Target, the addiction module toxin RelE: MYEIIISEKLSKKLIKLRKKNILQFNAIFKKAEEIQIDPQRYKNLRYPLNNLKRVHIDSHFVLLYSVDEETKTIILEDFIHHDFAY

Starting binder, a 119-residue nanobody (VHH): QVQLQESGGGLVQPGGSLRLSCAASGFTFSRYFMYWVRQAPEKGLEWVSTIFDNGGITYYKDSVKGRFTVSRDNAKNTLYLQMNSLKPEDAAQYYCARGYSDAGAFKYRGQGTQVTVSS

Folding the sequences together gives this model.
Amino acid sequence: MYEIIISEKLSKKLIKLRKKNILQFNAIFKKAEEIQIDPQRYKNLRYPLNNLKRVHIDSHFVLLYSVDEETKTIILEDFIHHDFAY
Amino acid sequence: QVQLQESGGGLVQPGGSLRLSCAASGFTFSRYFMYWVRQAPEKGLEWVSTIFDNGGITYYKDSVKGRFTVSRDNAKNTLYLQMNSLKPEDAAQYYCARGYSDAGAFKYRGQGTQVTVSS
Repeated sequence: MYEIIISEKLSKKLIKLRKKNILQFNAIFKKAEEIQIDPQRYKNLRYPLNNLKRVHIDSHFVLLYSVDEETKTIILEDFIHHDFAY
Repeated sequence: QVQLQESGGGLVQPGGSLRLSCAASGFTFSRYFMYWVRQAPEKGLEWVSTIFDNGGITYYKDSVKGRFTVSRDNAKNTLYLQMNSLKPEDAAQYYCARGYSDAGAFKYRGQGTQVTVSS
């Protein structure tokens, strides 16, 4: 199972999100657990951000993450509106 | 200005325990996720544990899971790492940190505290 690191950018968003939308907050962590098991199953973004993967949290928002296969680590990078995810 | 000061390191035998502390000042401690990281000789900085701002969620490096427990006391602006069943491979300089940057580095950290494990 892959280890998880949360970026500073995402951590600040998570603190706000916990207060504003607890359902989205909880959904991110449910999805993170799925990613830990099979981190390669979701689509990459387009070049030049093609080292990032995206996964829908709901109909409007995506979680962006990267995978370090050498350390077996997932870095949760950002949470953004799907219109800004490539 | 952000200040972090680690303490509680020392020399222990394999199987021993230590409790590290990190005193925080210069920022609103309760509004930040905090991290423990470590650095052994000839190795890069290694992530060990993450704790959420309210302590509600924690993450651990697989090799320390079940042996280490991260906690915080937001009223005292203090972060803790309880280390049990210590192994020689846990020997390192331990740092508390605020923030994992895009450069793959922890942005704010203290001077560290040394943990040595030997018989």

The site on RelE combined strand residues (E3, I4, I5, I6, I75) with helical ones (including E8, L14, I15, R18, F25 and F29), forming a largely hydrophobic surface with several charges. The starting nanobody covered its nonpolar part with F33 from CDR1, W47 from the framework, F52, I57 and Y59 from CDR2, and Y100 from CDR3. Numbering is sequential along each chain and does not follow an antibody scheme.

All structures and binding outcomes here came from computation, and none was measured. Each variant was built on the current lead, initially the starting nanobody, and compared with it.

## Variant 1: F52D+D53N

In CDR2, F52 lay against RelE I6, F25 and F29, while D53 touched RelE I15 and formed a salt bridge with its R18. The variant ranked far lower and could not be placed reliably on the target. Putting a carboxylate in a hydrophobic patch and neutralizing a salt bridge were both plausible costs, but their effects could not be separated.

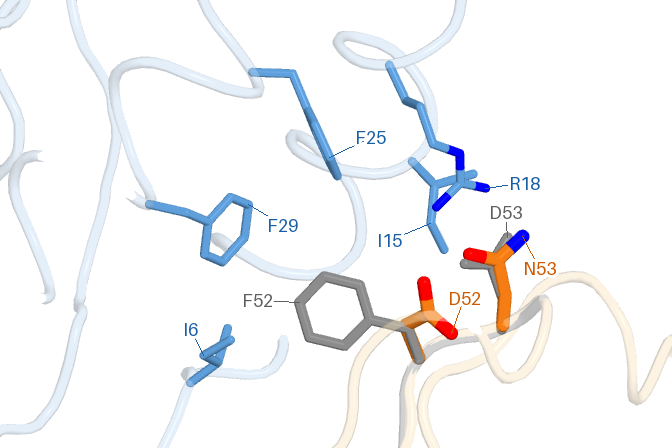
F52D+D53N overlaid on the current lead's pose, with old side chains in gray, new ones in orange, and RelE I6, I15, R18, F25 and F29 in blue. The close-ups each come from a single predicted structure, whose polar contacts are dashed; the description keeps to bonds found in a majority of the models.

## Variant 2: Y35F+G99D

The nanobody's Y35 made a hydrogen bond to the backbone of RelE I6, and G99 in CDR3 just grazed RelE E8. Together the substitutions were predicted to impair binding severely, and no dependable binding geometry emerged. An aspartate at 99 may have repelled the target's glutamate or strained the loop, although the change at 35 could also have contributed.

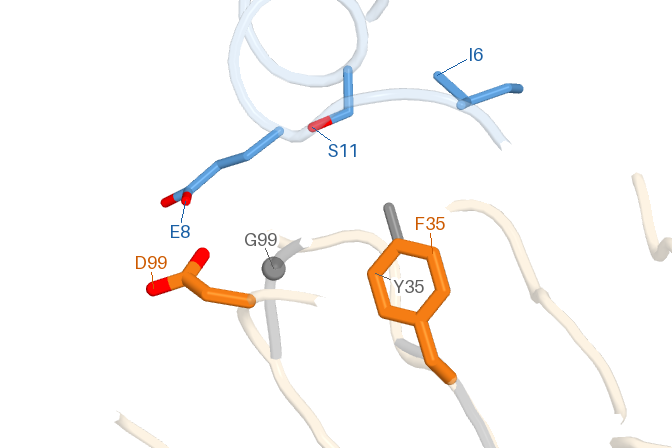
Y35F+G99D superimposed on the current lead's pose, near RelE I6, E8 and S11.

## Variant 3: F33L+Y100R

F33 in CDR1 nestled among RelE I6, S11, L14 and I15. Y100 in CDR3 rested on RelE I5, S7 and I75 and shared a backbone hydrogen bond with its E8. A large reduction in affinity was expected for this pair, and the modelled complex was too uncertain to interpret. Shrinking one aromatic residue and replacing another with a charged one probably left the target's nonpolar side chains poorly covered.

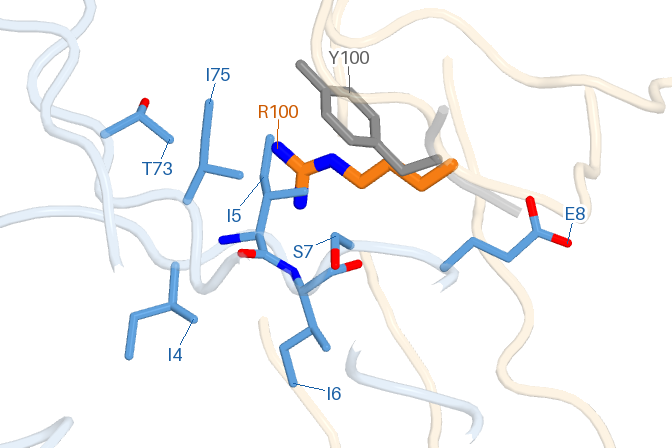
Y100R laid onto the current lead's pose, with RelE I4, I5, I6, S7, E8, T73 and I75.

## Variant 4: Y35F+F52I

These substitutions removed the Y35 hydroxyl, which bonded to the RelE I6 backbone, and the F52 ring, which met RelE I6, F25 and F29. The result ranked far below the current lead, without a trustworthy pose. Isoleucine is hydrophobic, but its short, branched shape may not have filled the space of the ring. The share due to Y35F remained unknown.

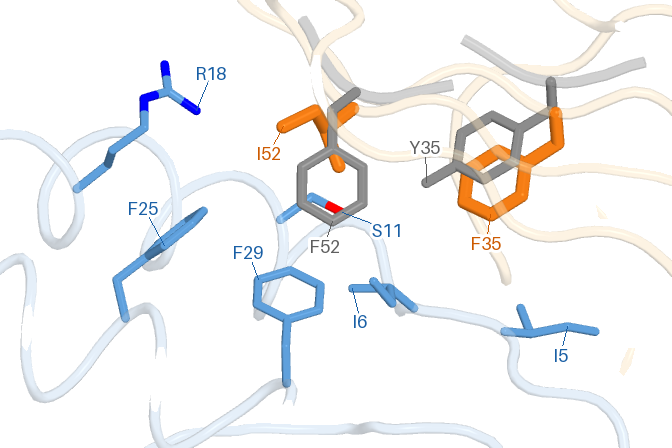
Y35F+F52I beside RelE I5, I6, S11, R18, F25 and F29.

## Variant 5: D53E

The nanobody's D53, which contacted RelE I15 and paired with its R18, was lengthened by one methylene. This was predicted to impair binding. E53 kept both interactions, and nanobody R98 gained a salt bridge to RelE E8, so the contacts did not explain the drop. The starting nanobody remained the current lead.

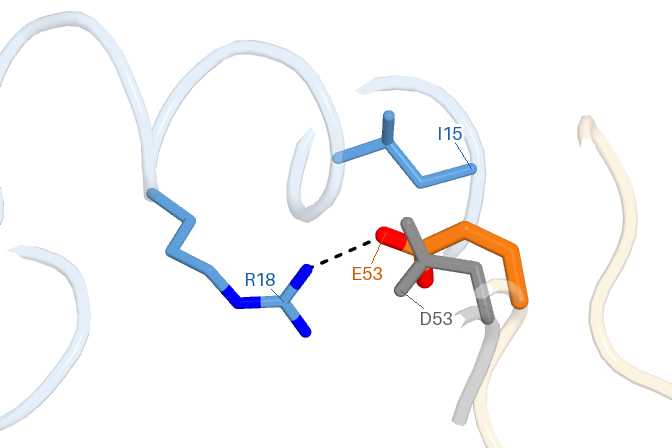
D53E next to RelE I15 and R18.

## Variant 6: G56D+Y59M

Within CDR2, G56 had no consistent contact with the target, and Y59 leaned on RelE I4 and F29. The pair was predicted to improve binding, and both substitutions were carried forward into the current lead.

D56 formed a salt bridge with RelE R18, and nanobody N54 gained a hydrogen bond to the same arginine. M59 lay against RelE I4 and I6. The gain could have come from fuller polar pairing around the arginine, from a flexible methionine fitting along the strand, or from both.

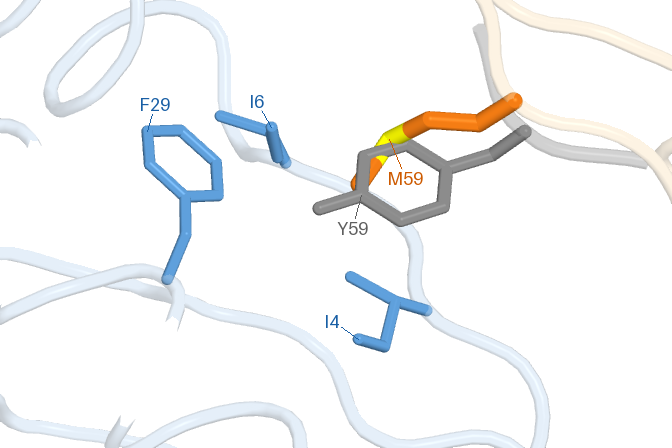
Y59M with RelE I4, I6 and F29.

## Variant 7: F52M+N54D

In the current lead, F52 still sat against RelE I6, F25 and F29, and N54 was hydrogen-bonded to RelE R18. Changing both was expected to reduce affinity sharply. M52 touched RelE R18 and F25 but no longer reached the other two hydrophobic residues, though nanobody I57 picked up RelE F29. D54 made a salt bridge to the arginine. A likely reading was that the added ion pair could not make up for poorer hydrophobic packing.

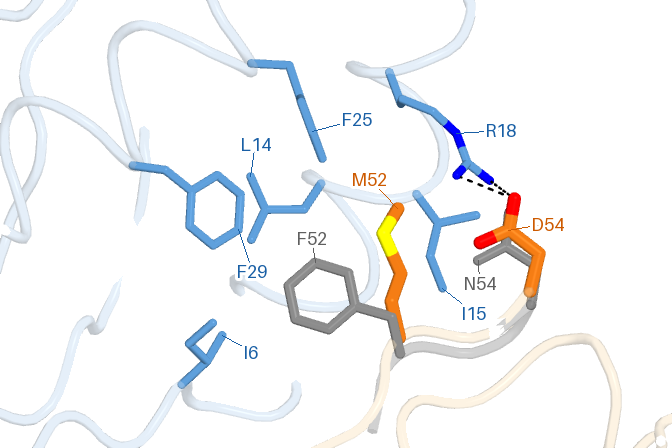
F52M+N54D among RelE I6, L14, I15, R18, F25 and F29.

## Variant 8: F33H+F52Y

Two nanobody phenylalanines were exchanged for other aromatics: F33, which contacted RelE I6, S11, L14 and I15, and F52, which contacted RelE I6, F25 and F29. This variant ranked much lower, and its position on the target was unresolved. Both new rings carry polar groups, which may have been costly to bury in such nonpolar surroundings.

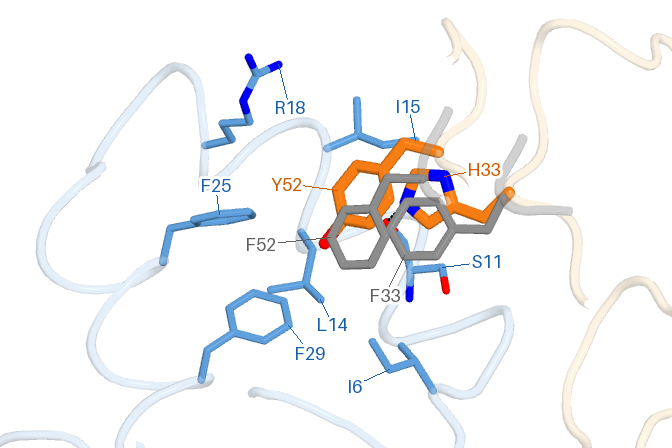
F33H+F52Y with RelE I6, S11, L14, I15, R18, F25 and F29.

## Variant 9: D56I

Isoleucine replaced the nanobody's D56, a salt-bridge partner of RelE R18. The substitution was expected to reduce affinity. I56 found no lasting contact, and the hydrogen bond from nanobody N54 to the arginine also disappeared. This single change suggested that the aspartate contributed both directly and by helping to organize its neighbour's interaction.

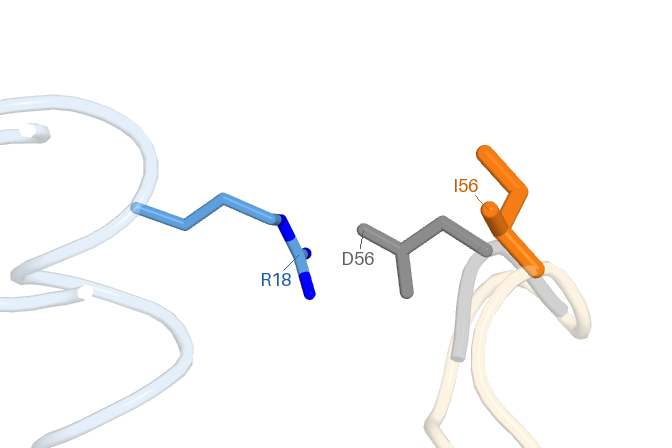
D56I near RelE R18.

## Variant 10: Y32R+D56K

Y32 in CDR1 only brushed RelE E8, whereas D56 in CDR2 paired with RelE R18. Making both positions basic was predicted to impair binding greatly and gave no reliable complex. Lysine at 56 probably turned attraction to the target's arginine into repulsion, while the effect of Y32R could not be judged separately.

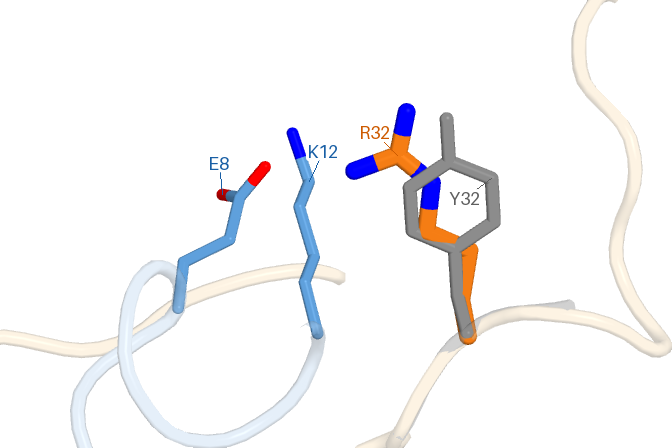
Y32R overlaid on the current lead's pose, beside RelE E8 and K12.

## Variant 11: N54D+Y100F

Nanobody N54 accepted a hydrogen bond from RelE R18, and Y100 covered RelE I5, S7 and I75 while bonding backbone to backbone with its E8. The variant ranked lower. D54 formed a salt bridge with the arginine, and F100 kept the tyrosine's contacts except that with RelE S7. The missing hydroxyl may have mattered, or a third aspartate in this stretch of CDR2 may have crowded the charges.

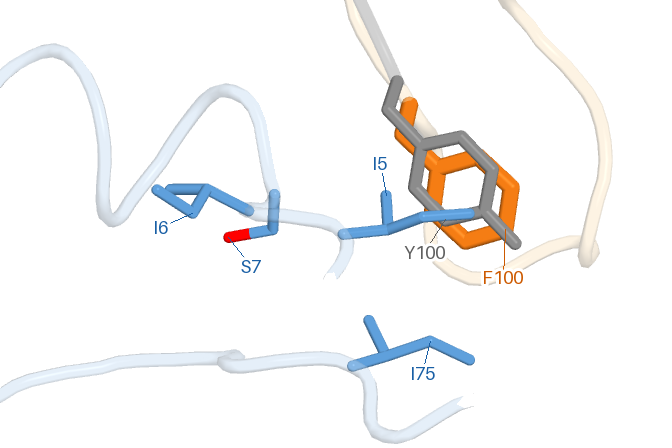
Y100F against RelE I5, I6, S7 and I75.

## Variant 12: R31E+F106W

R31 in CDR1 had only a glancing contact with RelE I15, and F106 in CDR3 did not engage the target consistently. These substitutions were expected to enhance affinity, and they joined G56D+Y59M in the current lead.

W106 reached RelE I5, while E31 stayed as peripheral as the arginine had been. The larger ring plausibly extended the hydrophobic interface. The charge reversal might also have suited the target's lysine- and arginine-rich helix from a distance, so neither substitution could take sole credit.

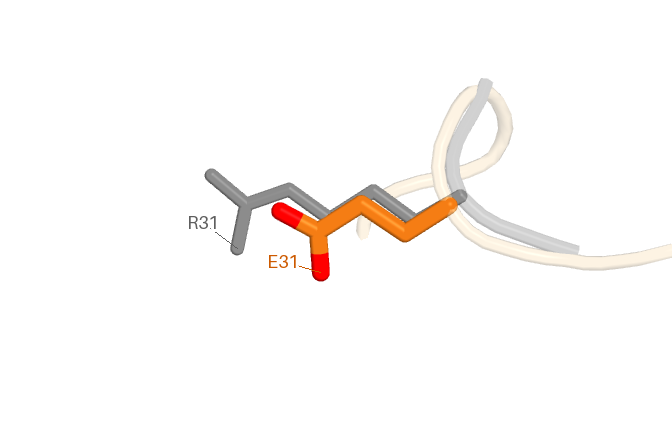
R31E, with no RelE residue close enough to be drawn.

## Variant 13: F52Y+N54D

A hydroxyl was added to nanobody F52, amid RelE I6, F25 and F29, and a charge to N54, a hydrogen-bond partner of RelE R18. The combination ranked far lower. Y52 retained the target's two phenylalanines but lost its I6. D54 paired with the arginine, and nanobody Y32 came against RelE K12. The hydroxyl may have shifted the ring within the hydrophobic patch, with N54D possibly adding to the cost.

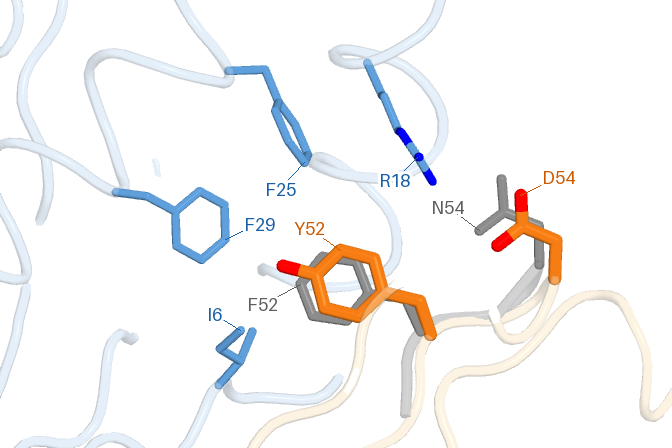
F52Y+N54D alongside RelE I6, R18, F25 and F29.

## Variant 14: Y35N+D56N

Asparagine replaced both Y35, which bonded to the RelE I6 backbone, and D56, which formed an ion pair with RelE R18. The prediction was for severely impaired binding, with no well-defined pose. Losing the charge beside the arginine was one possible cause, but this variant alone could not distinguish the two substitutions.

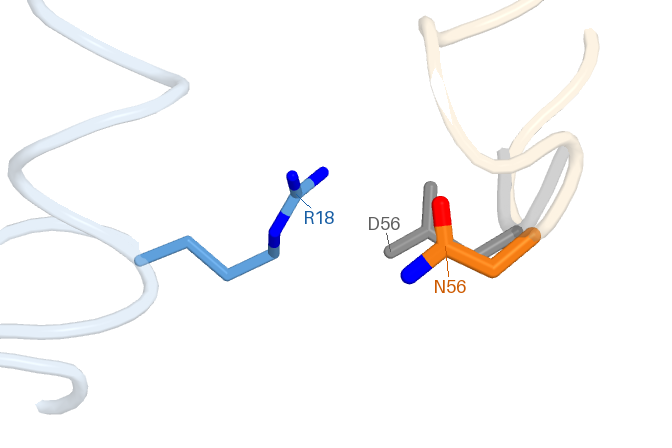
D56N superimposed on the current lead's pose, near RelE R18.

## Variant 15: Y32E+N54E

The nanobody's Y32 lightly touched RelE E8 and K12, and N54 held its hydrogen bond to RelE R18. With glutamate at both positions, predicted binding was essentially unchanged, and the current lead was kept.

E32 formed a salt bridge with RelE K12 but sat close to the like-charged RelE E8. E54 lay along RelE R18 and paired with it, while nanobody D53 lost its own bridge to that arginine. Nanobody M59 also gained contact with RelE F29. Gains and losses appeared to cancel.

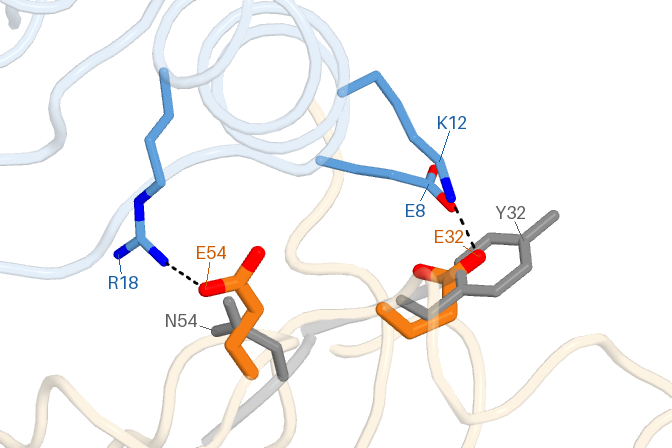
Y32E+N54E with RelE E8, K12 and R18.

## Variant 16: Y35N

Nanobody Y35, hydrogen-bonded to the backbone of RelE I6, was changed to asparagine on its own. The variant ranked higher and became the current lead.

N35 made no persistent target contact, but nanobody Y32 settled against RelE K12, M59 met RelE I6, and the G99 backbone bonded to RelE E8. The smaller side chain may have let the surrounding loops seat better. The result also implicated D56N, alone or in combination with Y35N, in the drop seen in variant 14.

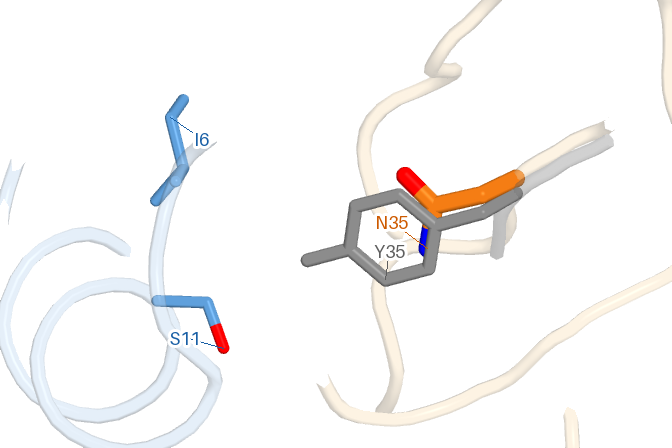
Y35N near RelE I6 and S11.

## The final design and what RelE favored

The best design overall carried R31E+Y35N+G56D+Y59M+F106W. It ranked far higher than the start and had a confidently predicted interface.

Final sequence: QVQLQESGGGLVQPGGSLRLSCAASGFTFSEYFMNWVRQAPEKGLEWVSTIFDNGDITMYKDSVKGRFTVSRDNAKNTLYLQMNSLKPEDAAQYYCARGYSDAGAWKYRGQGTQVTVSS

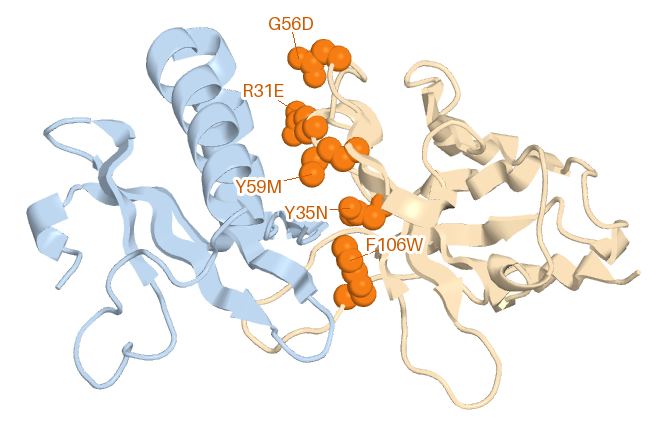
The whole final complex, with RelE in pale blue, the nanobody in pale orange, and the side chains that differ from the start as orange spheres.

The predictions favored a hydrophobic core built on nanobody F33, against RelE I6, L14 and I15, and F52, against RelE I6, F25 and F29. Nanobody W47, M59, Y100 and W106 extended this cover over the target's strand isoleucines, and I57 met RelE F25. Every variant that altered F33 or F52 ranked far lower, although each carried a second substitution.

Around that core, the predictions favored complementary polar groups. Nanobody D53, N54 and D56 surrounded RelE R18 with two short acids and a neutral amide. RelE E8 received salt bridges from nanobody R98 and K107 and backbone hydrogen bonds from G99 and Y100, while nanobody K61 paired with RelE E3. At nanobody position 35, asparagine was preferred to tyrosine even at the price of a hydrogen bond.

The changes to avoid, by these predictions, were smaller or more polar residues at nanobody positions 33 and 52, a longer acid at 53, and loss of the negative charge at 56. No variant with an extra acid at 54 ranked higher, so the predictions favored preserving the nonpolar fit and the existing pairing with RelE R18 over adding another salt bridge there.